# Reading a binder interface, one mutation at a time

Let's begin with an arginine. It projects from a helix of our target, an Ig-like domain-containing protein, and in the starting design it lies among acidic side chains of a 94-residue minibinder. Every structure and binding verdict here is computed, and none is measured.

The target: MLTSTTPEDLAAAGQDGTYRCWATAYPLHETSSIPLGAHDATSPRLALRWLRERTRNVTDQLDMAYAQPGRYWLRDETEHERALAYLTTSTAYQLTLHDENTRYVLVAYPPGVTS

The starting binder: DEEANIVEVTLNFEGLEPGRQYRVQVFINNDGSESVTEGMLLPRVRSGRFSFDVQRGSDARIVIRRLGEPRVLNEVTLRDVRADELEVVVRARN

Predicted complex (target, then binder):
Amino acid sequence: MLTSTTPEDLAAAGQDGTYRCWATAYPLHETSSIPLGAHDATSPRLALRWLRERTRNVTDQLDMAYAQPGRYWLRDETEHERALAYLTTSTAYQLTLHDENTRYVLVAYPPGVTS
Amino acid sequence: DEEANIVEVTLNFEGLEPGRQYRVQVFINNDGSESVTEGMLLPRVRSGRFSFDVQRGSDARIVIRRLGEPRVLNEVTLRDVRADELEVVVRARN
Repeated sequence: MLTSTTPEDLAAAGQDGTYRCWATAYPLHETSSIPLGAHDATSPRLALRWLRERTRNVTDQLDMAYAQPGRYWLRDETEHERALAYLTTSTAYQLTLHDENTRYVLVAYPPGVTS
Repeated sequence: DEEANIVEVTLNFEGLEPGRQYRVQVFINNDGSESVTEGMLLPRVRSGRFSFDVQRGSDARIVIRRLGEPRVLNEVTLRDVRADELEVVVRARN
């Protein structure tokens, strides 16, 4: 008996395909954090798309000097390919941005991460 | 192409106070399936930019507040979003 009937259907039936993405701001002088959003992506490429969009949102709000690492990351095709490789092999990917008094952490967490 | 049904919406907020934190929430409805995305703005000038994705055909309700305050500074509704990219200007209360 064919269950799900296609290769794509069979793959979906056998795995959680959710790439969990989120971003958080951590002000240096506070113990609380500020959630910057979350997203459940269905693929590594869509997870990276979310990371790029949120990185751009954060970077656009930083003073020019603090924005440069984010600007560089946004243009770094080699690093984006590395991020895709992480996510495709069930390895979480994280980047961190800073301004004078806040650390921003952005994460994509693939399905199937194990010890 | 898994991105073929995605519309990128860019919000350009105006009338912001530099140095003040704002919370943006976007309530998305795609054919009855509901989700929320949100973010923070800490503008250095009187404007701020926030981008998000929706599936083509979605409705989106955008709400901006000062962080930690209940009062809505503005609310914008987008219906049946189908453009490949969409840019919207949202003016916060002065």

That arginine is the target's Arg49. Further along its helical face come Glu53, Arg54, Arg56, Asn57 and Gln61, and nearby strands offer hydrophobic Ile34, Leu36 and Tyr104. All mutations are in the binder, and each trial is compared with the best design so far, the reference.

## 1. p.Arg44Asn and p.Phe50Thr

Binder loop residue Arg44 forms a salt bridge with target Asp63, while Phe50, on strand 4, rests against target Arg54 and Asn57. The variant is predicted to behave as a severely compromised binder, and we drop it. No reliable pose emerges. Losing either the charge or the ring could be responsible.

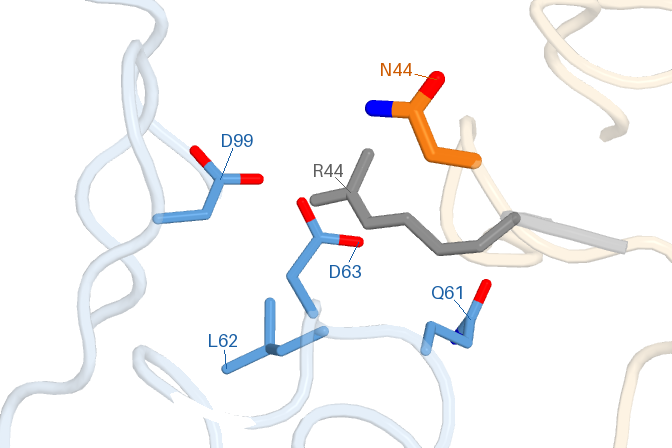
Here is p.Arg44Asn, overlaid on the earlier pose near target Gln61, Asp63 and Asp99, with the old side chain gray, the new one orange and target residues blue. Dashes in these pictures mark polar contacts in a single prediction; only those that persist from model to model count as bonds in the text.

## 2. p.Val45Lys and p.Phe50Tyr

Binder Val45 sits in a loop with no lasting target contact, and Phe50 lies against target Arg54 and Asn57. The predicted effect on the binder's hold? Neither tighter nor looser, so the reference stays. Tyr50 keeps the packing and adds a hydrogen bond to Arg54, but binder Met40 loses its backbone bond to target Gln61. Lys45 finds no steady partner.

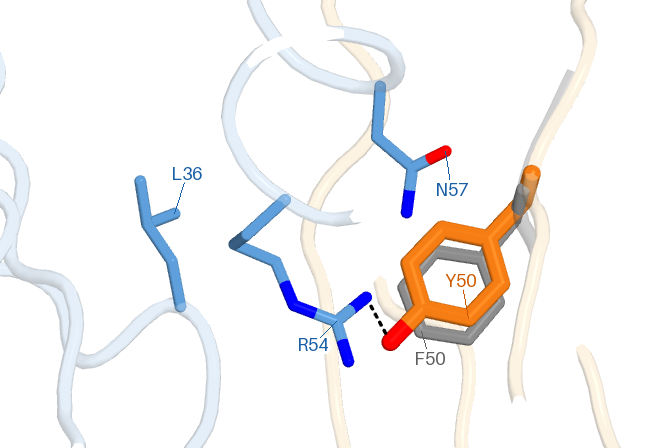
This is p.Phe50Tyr beside target Leu36, Arg54 and Asn57.

## 3. p.Arg44Lys

We keep the positive charge that pairs binder Arg44 with target Asp63, but change the group carrying it. If I had to sum up the prediction in a word, it'd be neutral, and we keep arginine. Lysine still touches Asp63 without the salt bridge, while binder Leu42 gains packing against target Tyr104. Perhaps these offset each other.

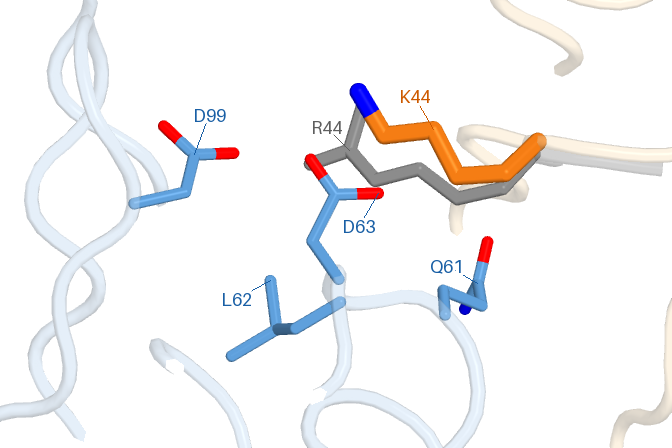
We see p.Arg44Lys near target Gln61, Asp63 and Asp99.

## 4. p.Met40Val and p.Glu85Asn

On binder strand 3, Met40 touches target Ile34 and Tyr104, and its backbone bonds to Gln61. Glu85, on strand 7, has no regular partner. This variant is predicted to be an improved binder and becomes the reference. Val40 keeps Ile34 and the backbone bond, trading Tyr104 for Leu36. Beta-branched valine may suit the strand, though we cannot separate it from Asn85, which stays off the interface.

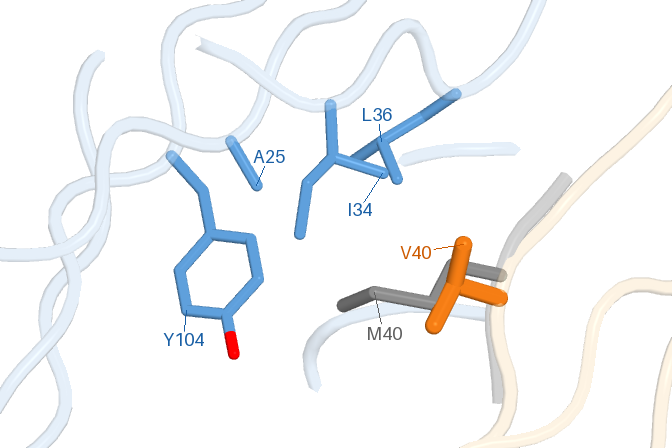
Target Ala25, Ile34, Leu36 and Tyr104 surround p.Met40Val.

## 5. p.Val45Lys

Now binder Val45, without a steady target contact, changes alone. The computed hold is tighter, and lysine goes forward. Yet Lys45 has no steady partner either, and salt bridges from binder Glu2 to target Arg45 and from binder Arg44 to target Asp63 disappear. The contacts don't explain this gain.

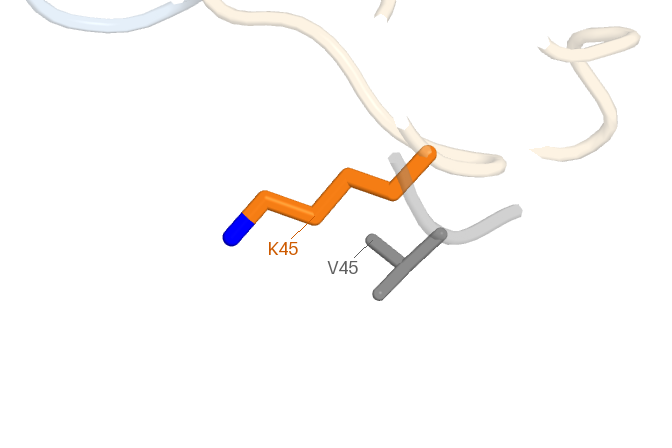
Here p.Val45Lys appears with no target residue close enough to draw.

## 6. p.Gln21Trp

Gln21, on binder strand 2, only grazes target Ile34. In a word, the prediction is better, and we adopt it. Tryptophan lies against target Ala25 and Ile34, while binder Leu67 regains contact with Ile34 and binder Glu38 a backbone bond to target Arg54. The broad ring plausibly covers more of this hydrophobic patch.

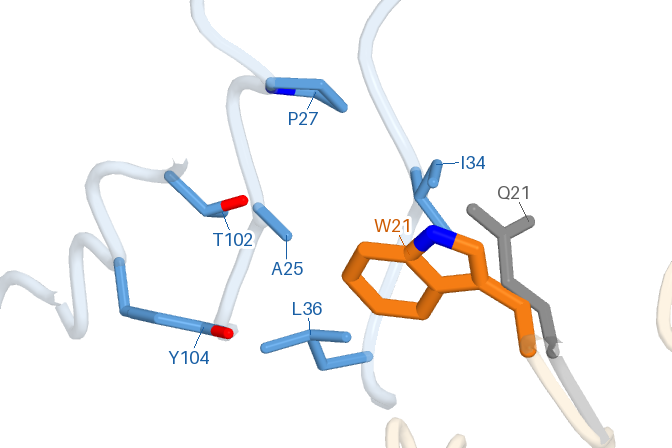
This view places p.Gln21Trp near target Ala25, Ile34, Leu36 and Tyr104.

## 7. p.Leu67Ile

Binder Leu67 leans on target Ile34 from a loop. The variant behaves, in the model, as a weaker binder, so leucine stays. Isoleucine merely brushes target Met1 and Ile34. Branching closer to the backbone probably leaves it poorly shaped to reach the patch.

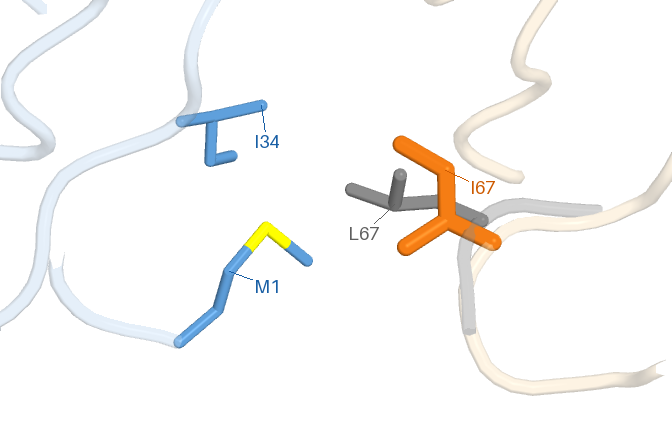
We see p.Leu67Ile with target Met1 and Ile34.

## 8. p.Glu3Asp and p.Glu8Tyr

Binder loop residue Glu3 pairs with target Arg49. Glu8, on strand 1, pairs with target Arg56, though it also sits near the like-charged Glu53. The predicted hold is far looser, and both glutamates stay. The model finds no trustworthy pose. Shortening one acid and removing the other could disrupt both salt bridges.

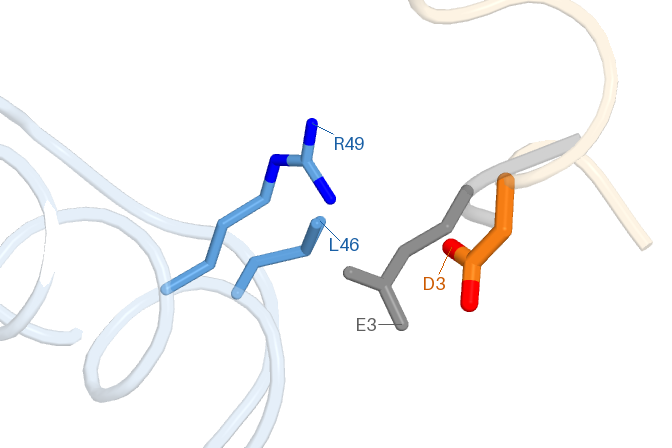
Overlaid on the earlier pose, p.Glu3Asp appears beside target Leu46 and Arg49.

## 9. p.Phe50Tyr

This time the only change is a hydroxyl on binder Phe50, which rests against target Arg54 and Asn57. My one-word summary of the prediction is worse, so we keep phenylalanine. Tyrosine again preserves the packing and bonds to Arg54, and binder Phe52 gains a backbone bond to target Glu53. These contacts don't account for the loss, although taking a hydroxyl out of water has a cost. In trial 2, Lys45 may have masked that penalty.

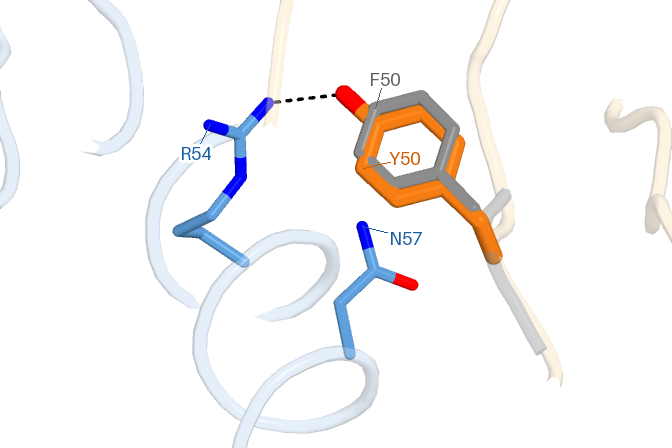
Here p.Phe50Tyr sits by target Arg54 and Asn57.

## 10. p.Phe50Tyr and p.Asp53Glu

Binder Phe50 touches target Arg54 and Asn57. Along the same strand, Asp53 forms a salt bridge with target Arg49 and a backbone bond with target Glu53, whose charge lies close. The variant is predicted to be badly compromised and is set aside. No dependable pose remains. Tyrosine alone cost less, so the longer acid seems to add harm, perhaps by fitting poorly between Arg49 and Glu53.

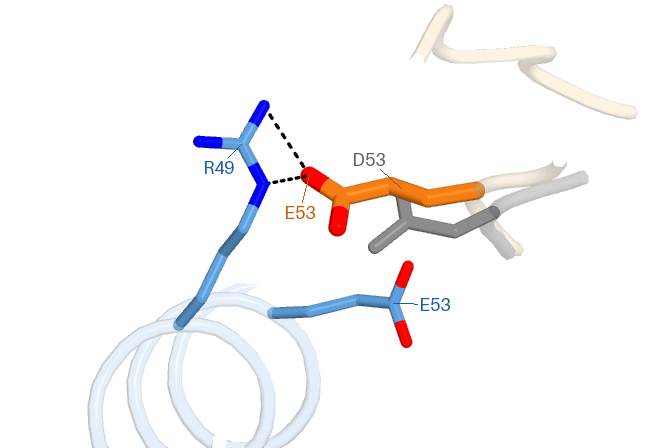
This is p.Asp53Glu with target Arg49 and Glu53.

## 11. p.Glu17Gln and p.Arg44Gly

Binder loop residue Glu17 has no stable target contact, while Arg44 now pairs with target Asp99. The modelled hold is looser, and the reference stands. Neither new residue engages the target. Binder Leu42 picks up target Gln61 and Tyr104, but Val40 loses Ile34. I suspect the missing salt bridge, though the two mutations aren't separated.

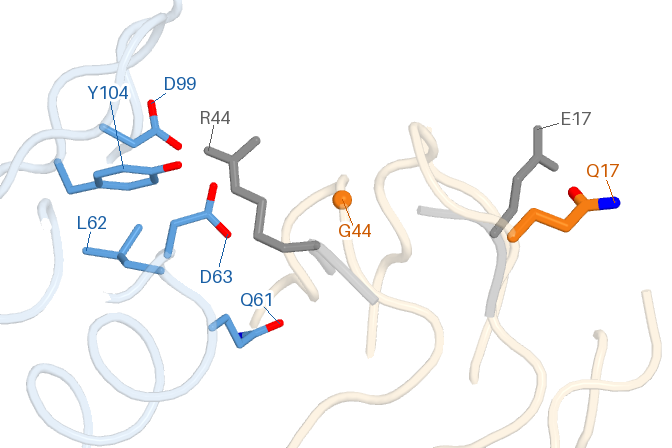
The view of p.Arg44Gly and p.Glu17Gln includes target Gln61, Asp63, Asp99 and Tyr104.

## 12. p.Glu2Asp and p.Phe50Leu

From a loop, binder Glu2 hydrogen-bonds to target Ser43 and touches Leu46, while Phe50 covers target Arg54 and Asn57. Summed up, the prediction is much worse, and we keep neither. Asp2 loses both partners, and Leu50 retains only Asn57. Binder Val40 also leaves target Ile34, and binder Asp53 loses its backbone bond. Both smaller side chains may simply fall short.

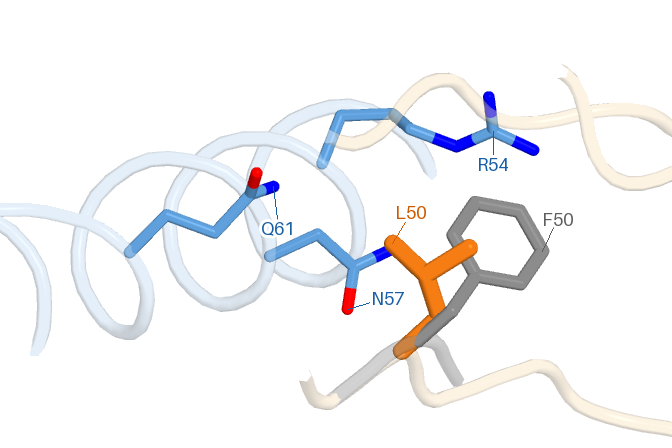
We see p.Phe50Leu near target Arg54, Asn57 and Gln61.

## 13. p.Trp21Gln and p.Gly39Asp

Binder Trp21 covers target Ala25 and Ile34, while Gly39, on strand 3, scarcely meets target Leu36 and Arg54. The variant is predicted to bind better and becomes our reference. Gln21 only skims Ile34, but Asp39 forms a salt bridge with Arg54. Binder Val40 gives up Ile34 and bonds backbone to backbone with Leu36, and binder Leu42 settles onto both. Since tryptophan helped earlier, the new charge pair is the likelier source, though it isn't tested alone.

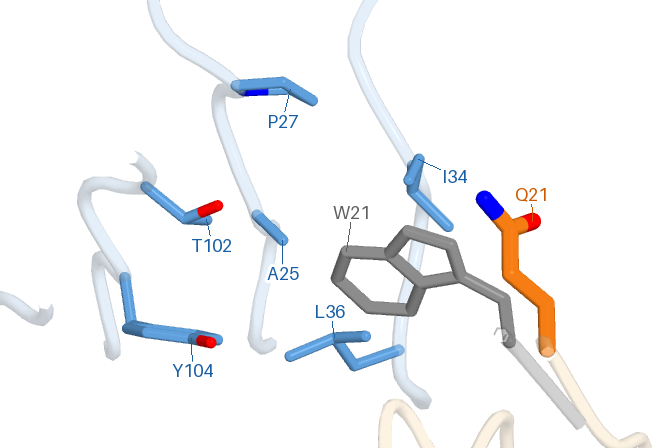
Here is p.Trp21Gln near target Ala25, Ile34, Leu36 and Tyr104.

## 14. p.Leu42Ile and p.Phe50Ile

Binder Leu42, on strand 3, contacts target Ile34 and Leu36, and Phe50 contacts target Arg54 and Asn57. The expected hold is much looser, so the reference stays. No convincing pose is found. Both sites remain hydrophobic, which suggests that shape matters at one or both.

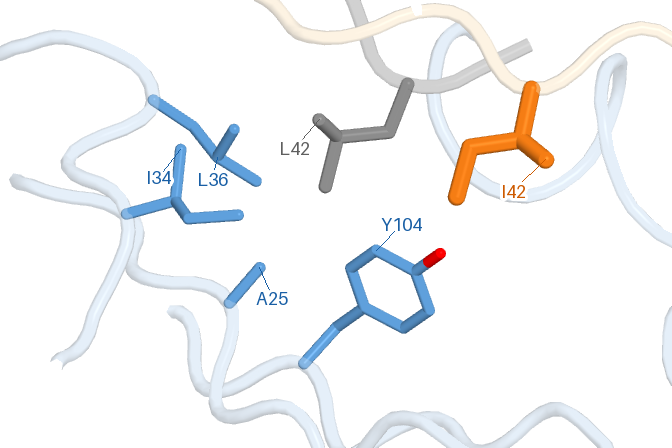
Target Ala25, Ile34, Leu36 and Tyr104 frame p.Leu42Ile.

## 15. p.Ile6Leu and p.Asp39Gly

Ile6, on binder strand 1, lies against target Arg49, and binder Asp39 pairs with target Arg54. In brief, the prediction is far worse, and we reject the pair. Leu6 keeps its contact, but glycine cannot form the salt bridge. Binder Arg44 and Lys45 also lose hydrogen bonds to target Gln61, Thr102 and Leu62. This again points toward Asp39, without clearing Leu6.

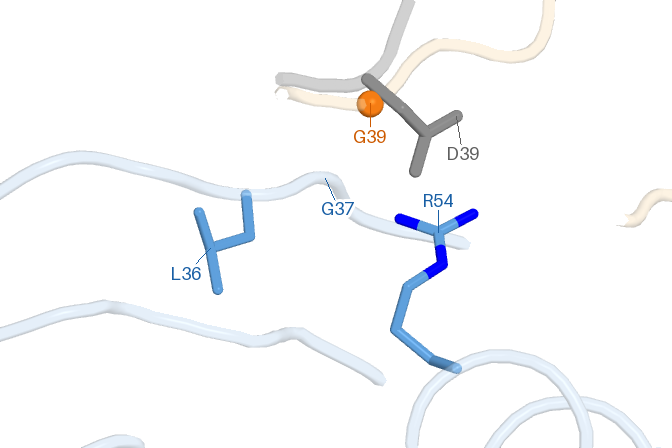
This is p.Asp39Gly beside target Leu36, Gly37 and Arg54.

## 16. p.Arg44Tyr and p.Ala60Val

Binder Arg44 now pairs with target Asp99, hydrogen-bonds to Thr102 and Tyr104, and holds Gln61 through packing and a backbone bond. Ala60, on binder strand 5, has no steady target partner. The variant is predicted to be severely weakened and goes no further. Its pose is unresolved. Tyrosine cannot supply the charge, though Val60 might also disturb the binder's fold.

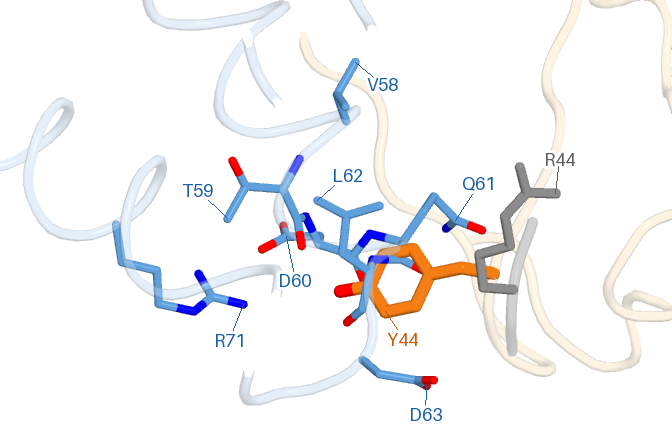
Overlaid on the earlier pose, p.Arg44Tyr appears near target Asp60, Gln61, Asp63 and Arg71.

## 17. p.Pro43Ala and p.Arg44Lys

Pro43, ending binder strand 3, hardly touches target Gln61, while Arg44 engages target Gln61, Asp99, Thr102 and Tyr104. The predicted hold is tighter, and both mutations go forward. Ala43 still just grazes Gln61. Lys44 keeps Gln61, Asp99 and Thr102 and bonds to Asn101 in place of Tyr104. Binder Lys45 adds bonds to target Asp60 and Gln61, and Leu42 reaches Tyr104, though Phe50 leaves Arg54. Removing proline may let the loop settle, but the credit belongs to the pair.

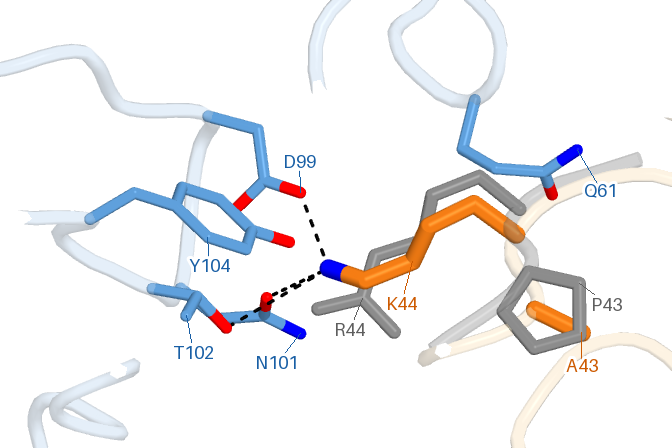
We see p.Arg44Lys and p.Pro43Ala with target Gln61, Asp99, Asn101, Thr102 and Tyr104.

## What this target wants

Trial 17 gives the best design overall: DEEANIVEVTLNFEGLEPGRQYRVQVFINNDGSESVTEDVLLAKKRSGRFSFDVQRGSDARIVIRRLGEPRVLNEVTLRDVRADNLEVVVRARN

It carries p.Gly39Asp, p.Met40Val, p.Pro43Ala, p.Arg44Lys, p.Val45Lys and p.Glu85Asn. It is predicted to bind far better than the start, with a confidently modelled interface.

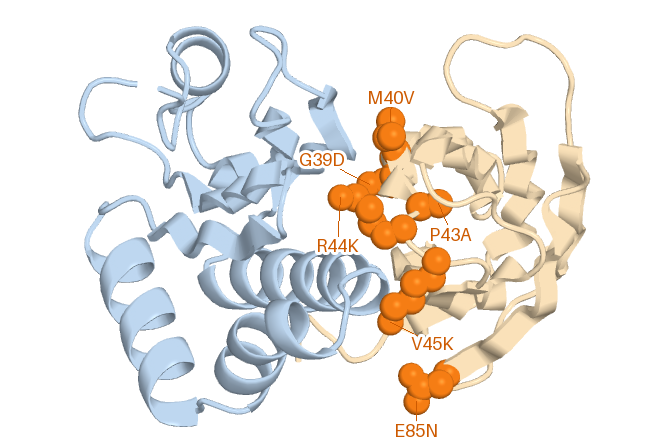
The whole complex shows the target in pale blue, the binder in pale orange and side chains that differ from the start as orange spheres.

The predictions favor acids facing the target's helical arginines: binder Glu3 and Asp53 at Arg49, Glu8 at Arg56, and Asp39 at Arg54. Binder Glu2 reaches target Ser43 and Leu46, and Ile6 lies against Arg49.

They favor hydrophobic side chains on the target's strands, with binder Val40 on Leu36 and Leu42 on Ile34 and Tyr104. At binder position 67 leucine is preferred to isoleucine, and at position 50, against target Asn57, phenylalanine is the safest choice.

Around target Gln61 and Asp99, they favor a positive charge at binder position 44 and lysine at 45, backed by backbone hydrogen bonds from that loop and strand 4.

They argue against removing the charge at binder positions 39 or 44, changing the length of the contacting acids, or replacing Phe50, although most of that evidence comes from paired mutations. Even a conservative swap, or one that adds a hydrogen bond, can weaken predicted binding.